# Substitutions in a minibinder against a Polaribacter DUF1569 protein

The starting design was a 93-residue minibinder with four helices, directed at a DUF1569 domain-containing protein from Polaribacter. Every structure and every effect on binding described here was computed rather than measured.

Target sequence: MDKEFGIIRECITHQEKENLKISKANVGWHLDHSLKVVNNVLESLKNSNSDDYKKNFNGMRLFAFTMGFFPRGKAKAPKRVLPPEVLLKEDIENQLEKAIRNFETIDSLKENQFFTHPVFQQLNKKQTIKFLRLHTNHHLKIVRDIVR

Starting design: DEEDFDAEEFEKMLIEFVSGMSADELYKLLERMVKNKIKYSKGDEESAIKLLEKLKKRRKNFSPSEEVKAFKLLLLFVNGGSAEEMMKFLEEN

Modelled complex:
């Protein structure tokens, strides 16, 4: 995730930029949403009991991980990962620092601690890191297209 | 705004993503997915190797009927079809 966090840091200055041909949301929205997902998913991972993990095969997850595919849908994100109406540069910076610190402790987690996704089912620690890379890179591709 | 999808929405977007692919491209994608399944899960490598051999034999067939078969096989795999089920599909089609 160091690469993705580096790109987020560089893009904070562009937070007010928008391009309605690319996305209904501006750069700041995508950065804030990405970091909220990272921090919320890592919290879920840390709070999971590894004894409850059930190894599973999920073909849709495998397709997404194989192709780097993440749907560009029109579906609503949950309220807990939506940016506020007013988004400050400082709010993005604070979330980024929190996300970096949360990743520094990830190696201390058990491999079978997990995050539950509504489509991809239970993802253990390694799969959760892969999911977070895919999700963050999805939004950073949109950000790049906005600022191009 | 791209994070909340259900399985039906994912399948629809997957179908759109692959909709321009030839049978050859779809079989190549299936080969990659089978290889990654072995890599990410400790499964029956013998069945997976046999499946890879059958997928390779389907390559470079550009008929529309083969495209439909490759597409149906991709949906079978994405929805949890086993290597044995996929090989049975290939034998019957």
């Amino acid at each position: 995730m160091d690469k993705e966090f580096g790109i987020i840091r560089e893009c904070i200055t562009h937070q007010e930029k928008e391009n309605l041909k690319i996305s209904k949301a501006n750069v700041g929205w995508h950065l804030d949403h990405s970091l909220k997902v990272v921090n919320n998913v890592l919290e879920s991972l840390k709070n999971s009991n590894s004894d409850d993990y059930k190894k599973n095969f999920n073909g849709m997850r495998l397709f997404a991980f194989t192709m780097g595919f993440f749907p560009r849908g029109k579906a609503k994100a949950p309220k807990r990962v939506l940016p506020p109406e007013v988004l400050l540069k400082e709010d993005i910076e604070n979330q980024l620092e929190k996300a970096i610190r949360n990743f520094e402790t990830i190696d201390s987690l058990k491999e079978n601690q997990f995050f539950t996704h509504p489509v991809f089912q239970q993802l253990n620690k390694k799969q959760t890191i892969k999911f977070l890379r895919l999700h963050t890179n999805h939004h950073l591709k949109i950000v790049r297209d906005i600022v191009r | 705004d791209e994070e909340d999808f259900d399985a039906e929405e994912f399948e629809k977007m997957l179908i759109e993503f692959v909709s321009g692919m030839s049978a050859d491209e779809l079989y190549k994608l299936l080969e990659r997915m089978v290889k990654n399944k072995i890599k990410y899960s400790k499964g029956d490598e013998e069945s997976a190797i046999k499946l890879l051999e059958k997928l390779k034999k389907r390559r470079k067939n550009f008929s529309p009927s083969e495209e439909v078969k490759a597409f149906k096989l991709l949906l079978l795999f994405v929805n949890g079809g086993s290597a044995e089920e996929m090989m049975k599909f290939l034998e019957e089609n």

The binder's N-terminal loop lay by target H33 and H135. Helix 1 covered a hydrophobic patch that included target M60, F63, M67, F69 and P71. Helix 2 ran past target F57, L62 and T66, and helix 4 reached target G59 and M60. Substitutions below are always in the binder, and the residues they contact are the target's.

## Helices 1 and 2 and the neighboring loops

The first mutant combined E to T at position 3, F to Y at 10, M to S at 13 and Y to T at 40. Binder E3 had hydrogen-bonded to H33 and H135, and F10 had nestled among M60, F63, A64, F69, P71 and F120. Binder M13 had rested on P71 and G73, while Y40 grazed L62. The set was predicted to be severely damaging, and the starting design was kept. No reliable bound arrangement emerged. A hydroxyl in greasy surroundings at 10, or the shorter side chains elsewhere, could have been responsible.

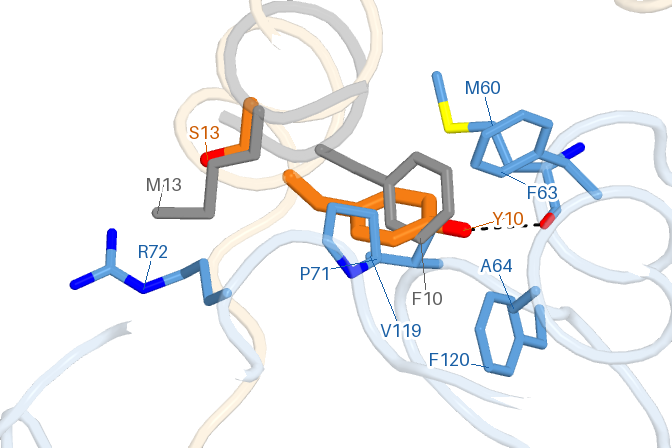
F to Y at 10 and M to S at 13 near target M60, F63, P71 and F120, with old side chains gray, new ones orange and target residues blue. These views use one predicted model apiece and draw its polar contacts as dashes; the description keeps to bonds found in a majority of the models.

Next came K to Y at position 37, S to Q at 41 and G to A at 81. The lysine had leaned on F57, the serine had brushed K55, and the glycine had no lasting partner. Predicted to be advantageous, this mutant became the best design so far. Binder Y37 met both F57 and L62, Q41 hydrogen-bonded to Y53 and lay along K55, and A81 just reached F57. An aromatic ring plausibly suited this hydrophobic spot better than lysine, though the substitutions were not separated.

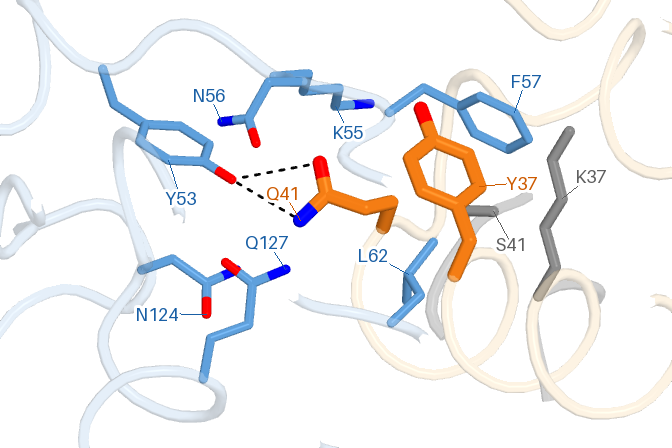
K to Y at 37 and S to Q at 41 beside target Y53, K55, F57 and L62.

On that background, K to Y at position 42 replaced a loop residue that only skimmed K55. The prediction was strongly damaging. The tyrosine lay against F57, R61 and L62 and hydrogen-bonded to R61, but binder F17 and L29 lost F63. In this setting, the new contacts may have come at the expense of the hydrophobic patch.

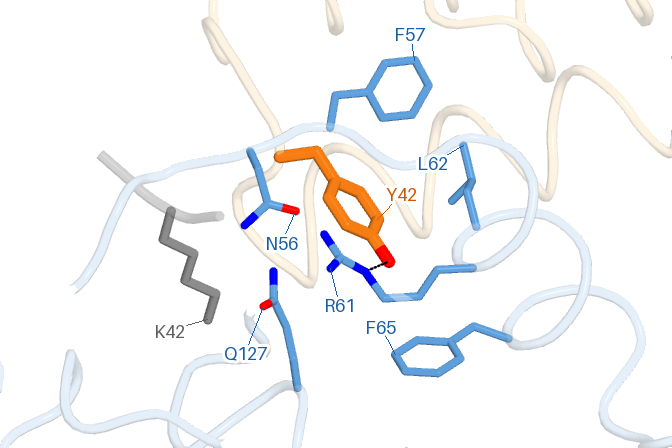
K to Y at 42 near target F57, R61 and L62, with the old binder overlaid on the new pose.

F to M at position 5 was paired with S to A at 82. The phenylalanine had sat against H117 and V119, and the serine had been at the fringe of F57. This pair was predicted to be highly damaging. Binder M5 only brushed K74, A75 and V119, A82 had no partner, and F10 lost F63 and A64. A flexible methionine may have braced the loop less well than a ring.

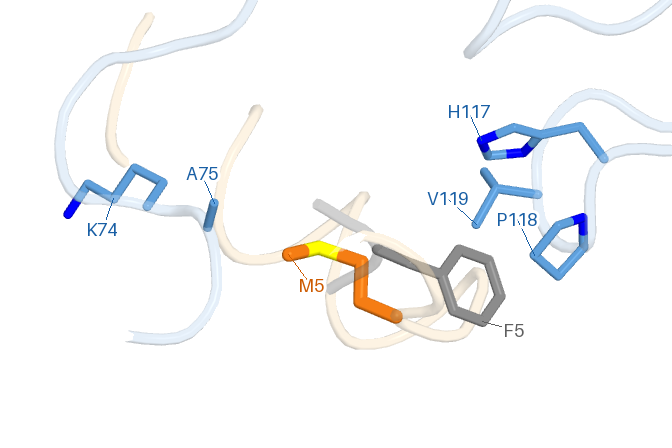
F to M at 5 near target K74, A75, H117 and V119.

S to A at position 82 was tried again, now with N to L at 36, which had hydrogen-bonded to T66. The result was predicted to be damaging. The leucine settled on L62, and A82 again made no contact. Leucine cannot bond to a threonine hydroxyl, a likely cost, although the alanine common to both mutants may also have contributed.

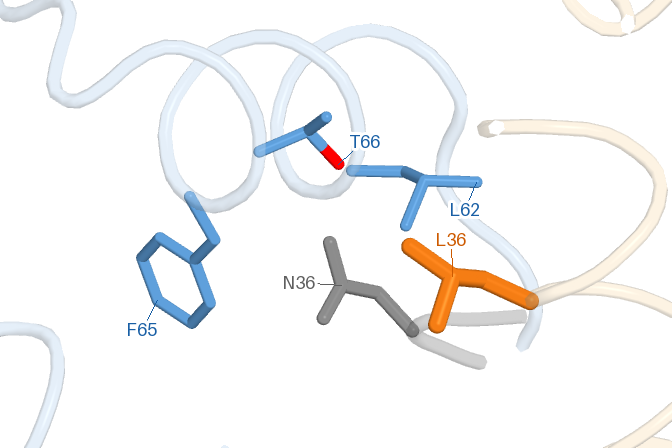
N to L at 36 beside target L62, F65 and T66.

S to E at position 19 altered a helix 1 residue with no persistent target contact. It was predicted to be advantageous and was carried forward. The glutamate made no contact either, but the binder repositioned, bringing its L14 onto M60, Q41 onto F57 and F71 onto F63. Glutamate favors helices more than serine does, so the benefit may have been indirect.

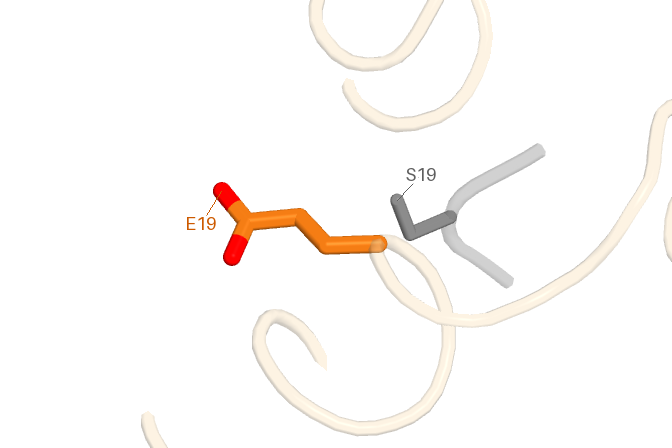
S to E at 19, with no target residue near enough to be drawn.

## The N-terminal loop and the helical face

E to L at position 2 came with D to T at 6. In the best design so far, the glutamate had no regular partner and the aspartate grazed V119. The pair was predicted to be advantageous, and both substitutions were retained. Binder L2 lay on V37 and F115, T6 still grazed V119, and the unchanged D4 gained hydrogen bonds to H33, H135 and H139. Leucine probably anchored the loop on a nonpolar surface and helped present the aspartate to the histidines, though threonine may have shared in this.

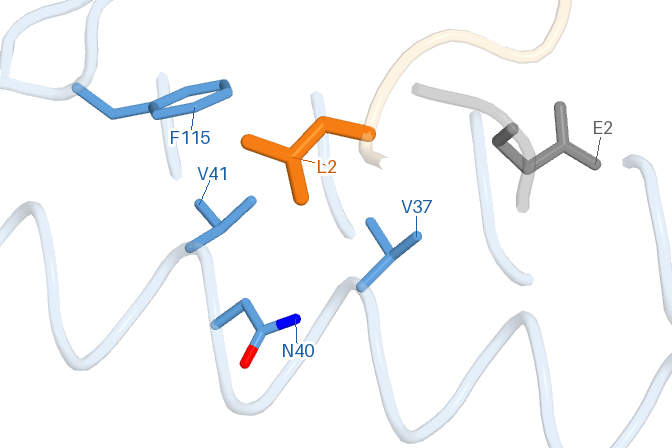
E to L at 2 near target V37, N40, V41 and F115, with the old binder superimposed on the new pose.

Another mutant made F to M at position 17, which had covered F63, M67 and F69, and L to F at 75, which had rested on G59. These were predicted to be damaging. Methionine kept the ring's partners and added P71, but binder F75 was left off the target and L14 lost M60 and P71 as the binder moved. Either substitution could have unsettled the fit.

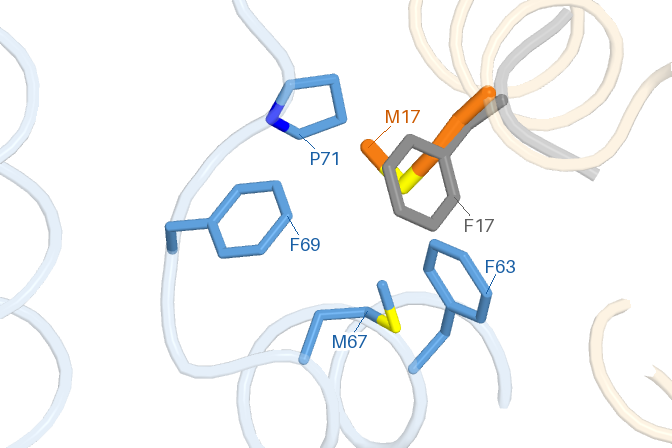
F to M at 17 among target F63, M67, F69 and P71.

K to Y at position 42 was revisited, with the lysine now lying against K55. This time it was predicted to be tolerated, with no real change, and it was not adopted. The tyrosine contacted K55, N56 and F57 and hydrogen-bonded to Q127, while binder L14 and F17 lost hydrophobic contacts in an altered pose. Gains and losses apparently balanced, so the effect of this tyrosine seemed to depend on the rest of the design.

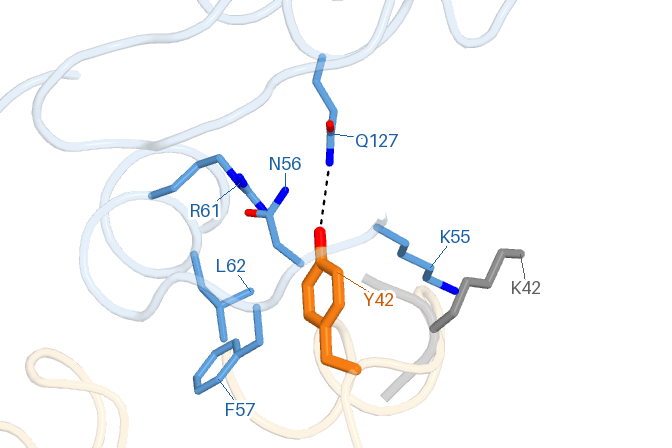
K to Y at 42 near target K55, N56, F57 and Q127, with the old binder overlaid on the new pose.

In helix 2, L to F at position 29 accompanied Y to R at 37. The leucine had touched F63 and M67, and the tyrosine F57. Together they were predicted to be very damaging. Binder F29 added T66 and R37 reached F57 and L62, but Q41 lost its hold on K55, F57 and L62. Extra bulk at 29, or a charge beside the hydrophobic residues facing 37, may have displaced the end of the helix.

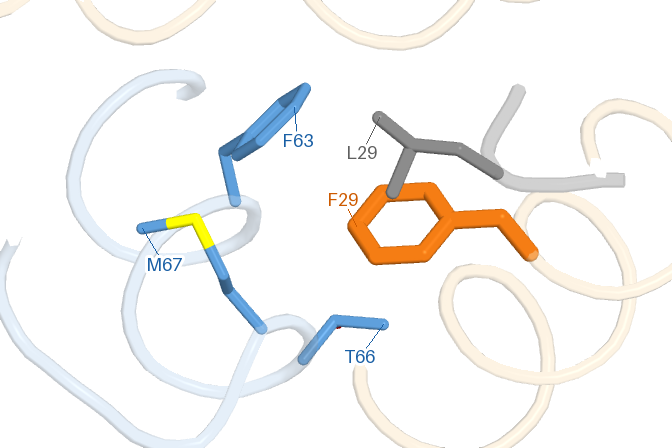
L to F at 29 against target F63, T66 and M67.

## Around the histidines and helix 4

D to E at position 1 and D to N at 4 were combined with F to E at 71 and L to K at 75. Binder D1 had skimmed H33, and D4 had hydrogen-bonded to H33, H135, H139 and, through the backbone, K76. Binder F71 had contacted F63, and L75 had contacted G59. The prediction was severely damaging. In a changed pose, binder E1 formed a salt bridge with R80, but N4, E71 and K75 all lost touch with the target. Removing the carboxylate from the histidines and putting charges on the nonpolar face of helix 4 were both plausible causes.

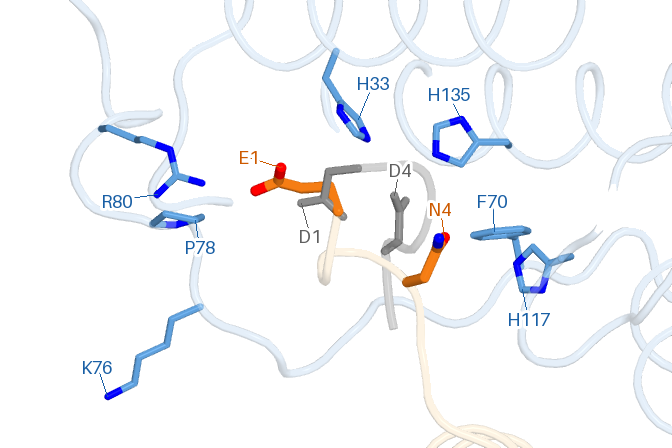
D to N at 4 and D to E at 1 near target H33, K76, R80 and H135.

A further mutant carried D to H at position 1, E to L at 3 and L to F at 75. The old residues had grazed H33, leaned on P118 and rested on G59, respectively. It was predicted to be damaging. Binder H1 still grazed H33, L3 added H117 and F75 added M60, while Q41 lost K55 and L62. The local contacts did not explain the decline.

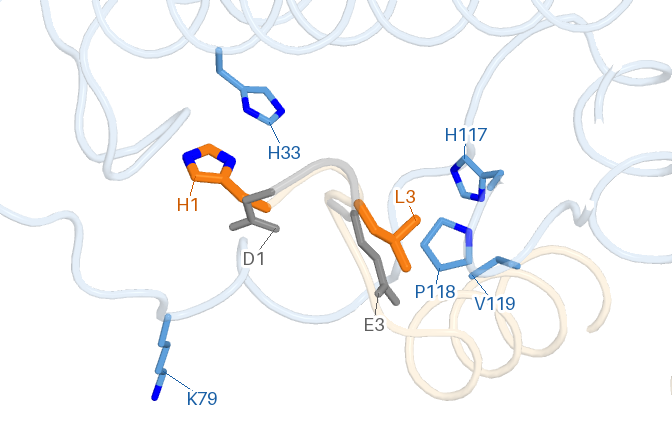
E to L at 3 and D to H at 1 near target H33, H117 and P118.

F to Y at position 17 added a hydroxyl to the ring covering F63, M67 and F69. It was predicted to be tolerated, leaving the best design so far unchanged. Tyrosine kept those partners and reached P71, although the N-terminal loop lost its contacts with V37 and P118 and a hydrogen bond to H33. The site apparently had room for the hydroxyl.

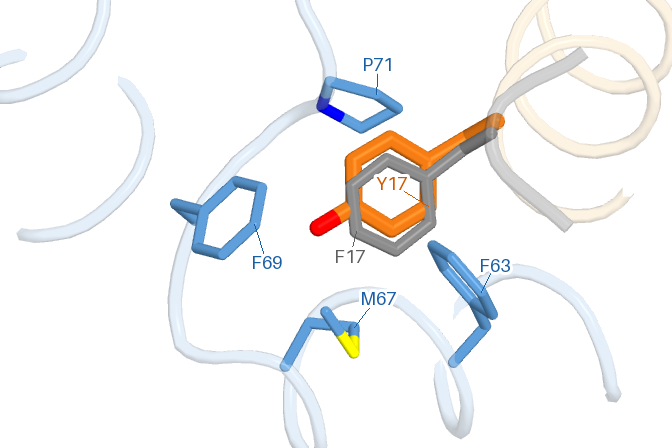
F to Y at 17 among target F63, M67, F69 and P71.

D to R at position 1, at the edge of H33, was joined by V to E at 78, which had fitted against N58, G59 and L62. The combination was predicted to be strongly damaging. Binder R1 lay close to the likewise positive R80, and E78 sat on G59 and M60. Charge repulsion and a carboxylate on a nonpolar surface could each have contributed.

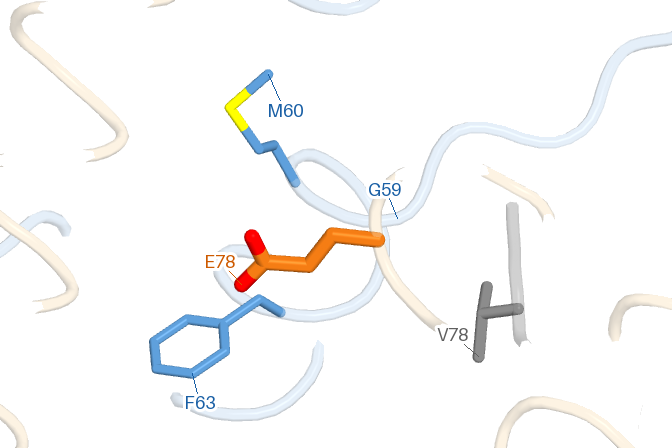
V to E at 78 near target G59, M60 and F63, with the old binder superimposed on the new pose.

The next mutant made D to N at position 1, L to W at 2, D to W at 4 and L to K at 29. Binder D1 had brushed H33, L2 had lain on V37 and F115, D4 had bonded to the histidines, and L29 had covered F63 and M67. This was predicted to be highly damaging. The binder moved, and its N1 skimmed P78 and R80. The tryptophans spread widely, at 2 over residues including V41, F115 and P118, and at 4 over V37, F70, H117, F131 and H135. Binder K29 kept only M67. The added surface seemingly could not make up for the lost hydrogen bonds at 4 or the charge at 29.

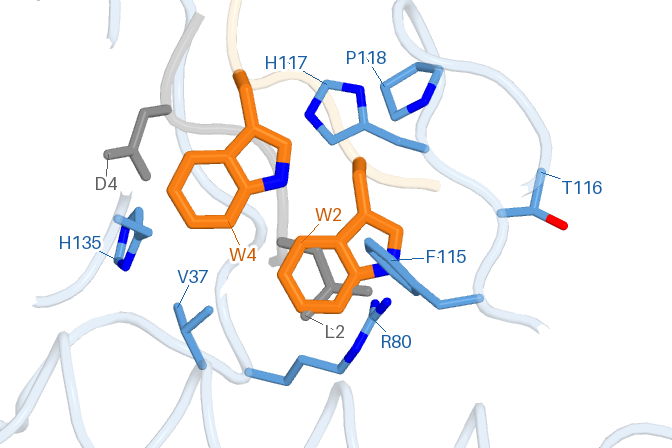
D to W at 4 and L to W at 2 near target V37, F115, H117 and H135.

## Helices 2 and 1 along the hydrophobic patch

R to E at position 32 was paired with Y to A at 37. The arginine had lain along T66 and hydrogen-bonded to its backbone, and the tyrosine had rested on F57. A heavily damaging effect was predicted. Binder E32 made only glancing contact with T66, as did A37 with F57 and L62. Glutamate cannot donate arginine's hydrogen bond and alanine cannot fill the space of a ring, so both probably loosened helix 2.

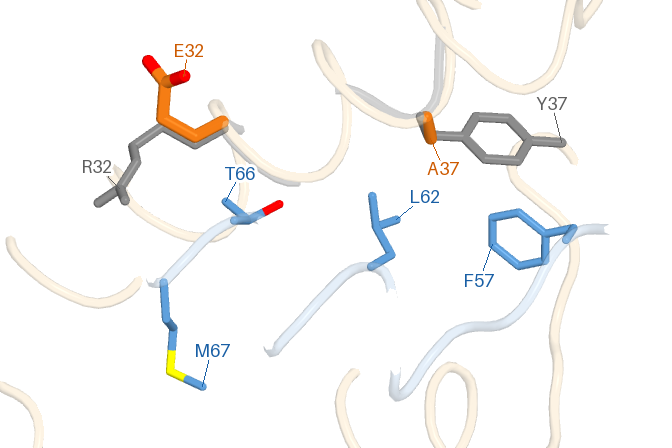
R to E at 32 and Y to A at 37 beside target F57, L62, T66 and M67.

D to S at position 1, L to V at 14, F to Y at 17 and K to E at 57 were then made together. Binder D1 had grazed H33, L14 had touched M60, F63 and P71, F17 had covered F63, M67 and F69, and K57 had no target partner. The mutant was predicted to be advantageous and was kept. Binder V14 retained the leucine's partners, Y17 lay on M67 and F69, and S1 and E57 stayed off the target. Binder E11 gained M60 and V18 gained F63, suggesting that the smaller valine let helix 1 settle closer. The tyrosine alone had been neutral, so the gain probably involved the other substitutions.

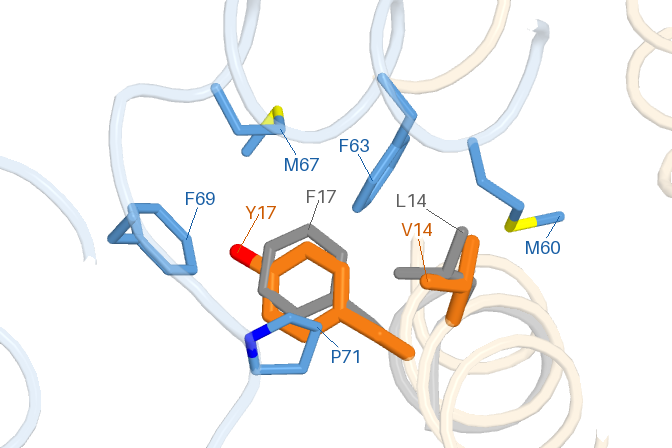
F to Y at 17 and L to V at 14 against target M60, F63, M67, F69 and P71.

## What the target wants

That last mutant was the best overall, predicted to be far better than the start and with a confidently modelled interface. It carried S1, L2, T6, V14, Y17, E19, Y37, Q41, E57 and A81 as its new residues.

Final design: SLEDFTAEEFEKMVIEYVEGMSADELYKLLERMVKNYIKYQKGDEESAIKLLEKLKERRKNFSPSEEVKAFKLLLLFVNGASAEEMMKFLEEN

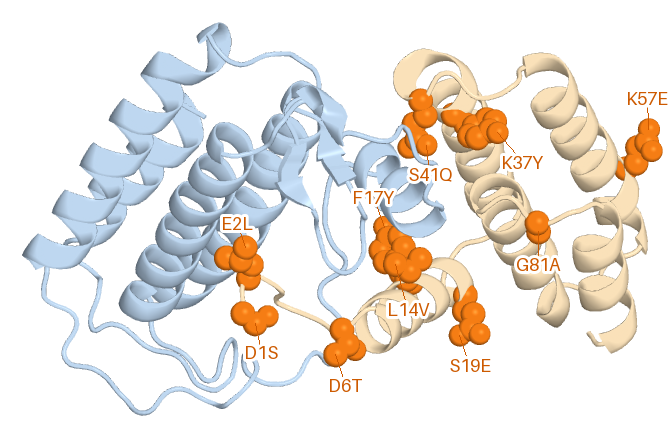
The whole final complex, with the target pale blue, the binder pale orange and side chains that differ from the start as orange spheres.

The predictions favored a nonpolar binder face over target M60, F63, M67, F69 and P71. It was built from F at position 10, a compact hydrophobic residue at 14, F or Y at 17, L at 29 and M at 33. In helix 4, F at 71, L at 75 and V at 78 extended it toward target G59 and L62. An aromatic ring at 37 suited target F57 and L62.

Around that face, the predictions favored R at 32 and N at 36 for hydrogen bonds to target T66, and Q at 41 beside target F57. In the N-terminal loop they favored L at 2 on target V37 and F115, D at 4 among target H33, H135 and H139, and keeping F at 5. Away from the target, E at 19 also helped.

Mutants fared poorly when they put charges at 29, 37, 71, 75 or 78, gave up the hydrogen bonds at 4, 32 or 36, or brought a positive residue near target R80. Most of these lessons came from combined substitutions, so individual blame remained uncertain. Larger side chains often added contacts without improving predicted binding.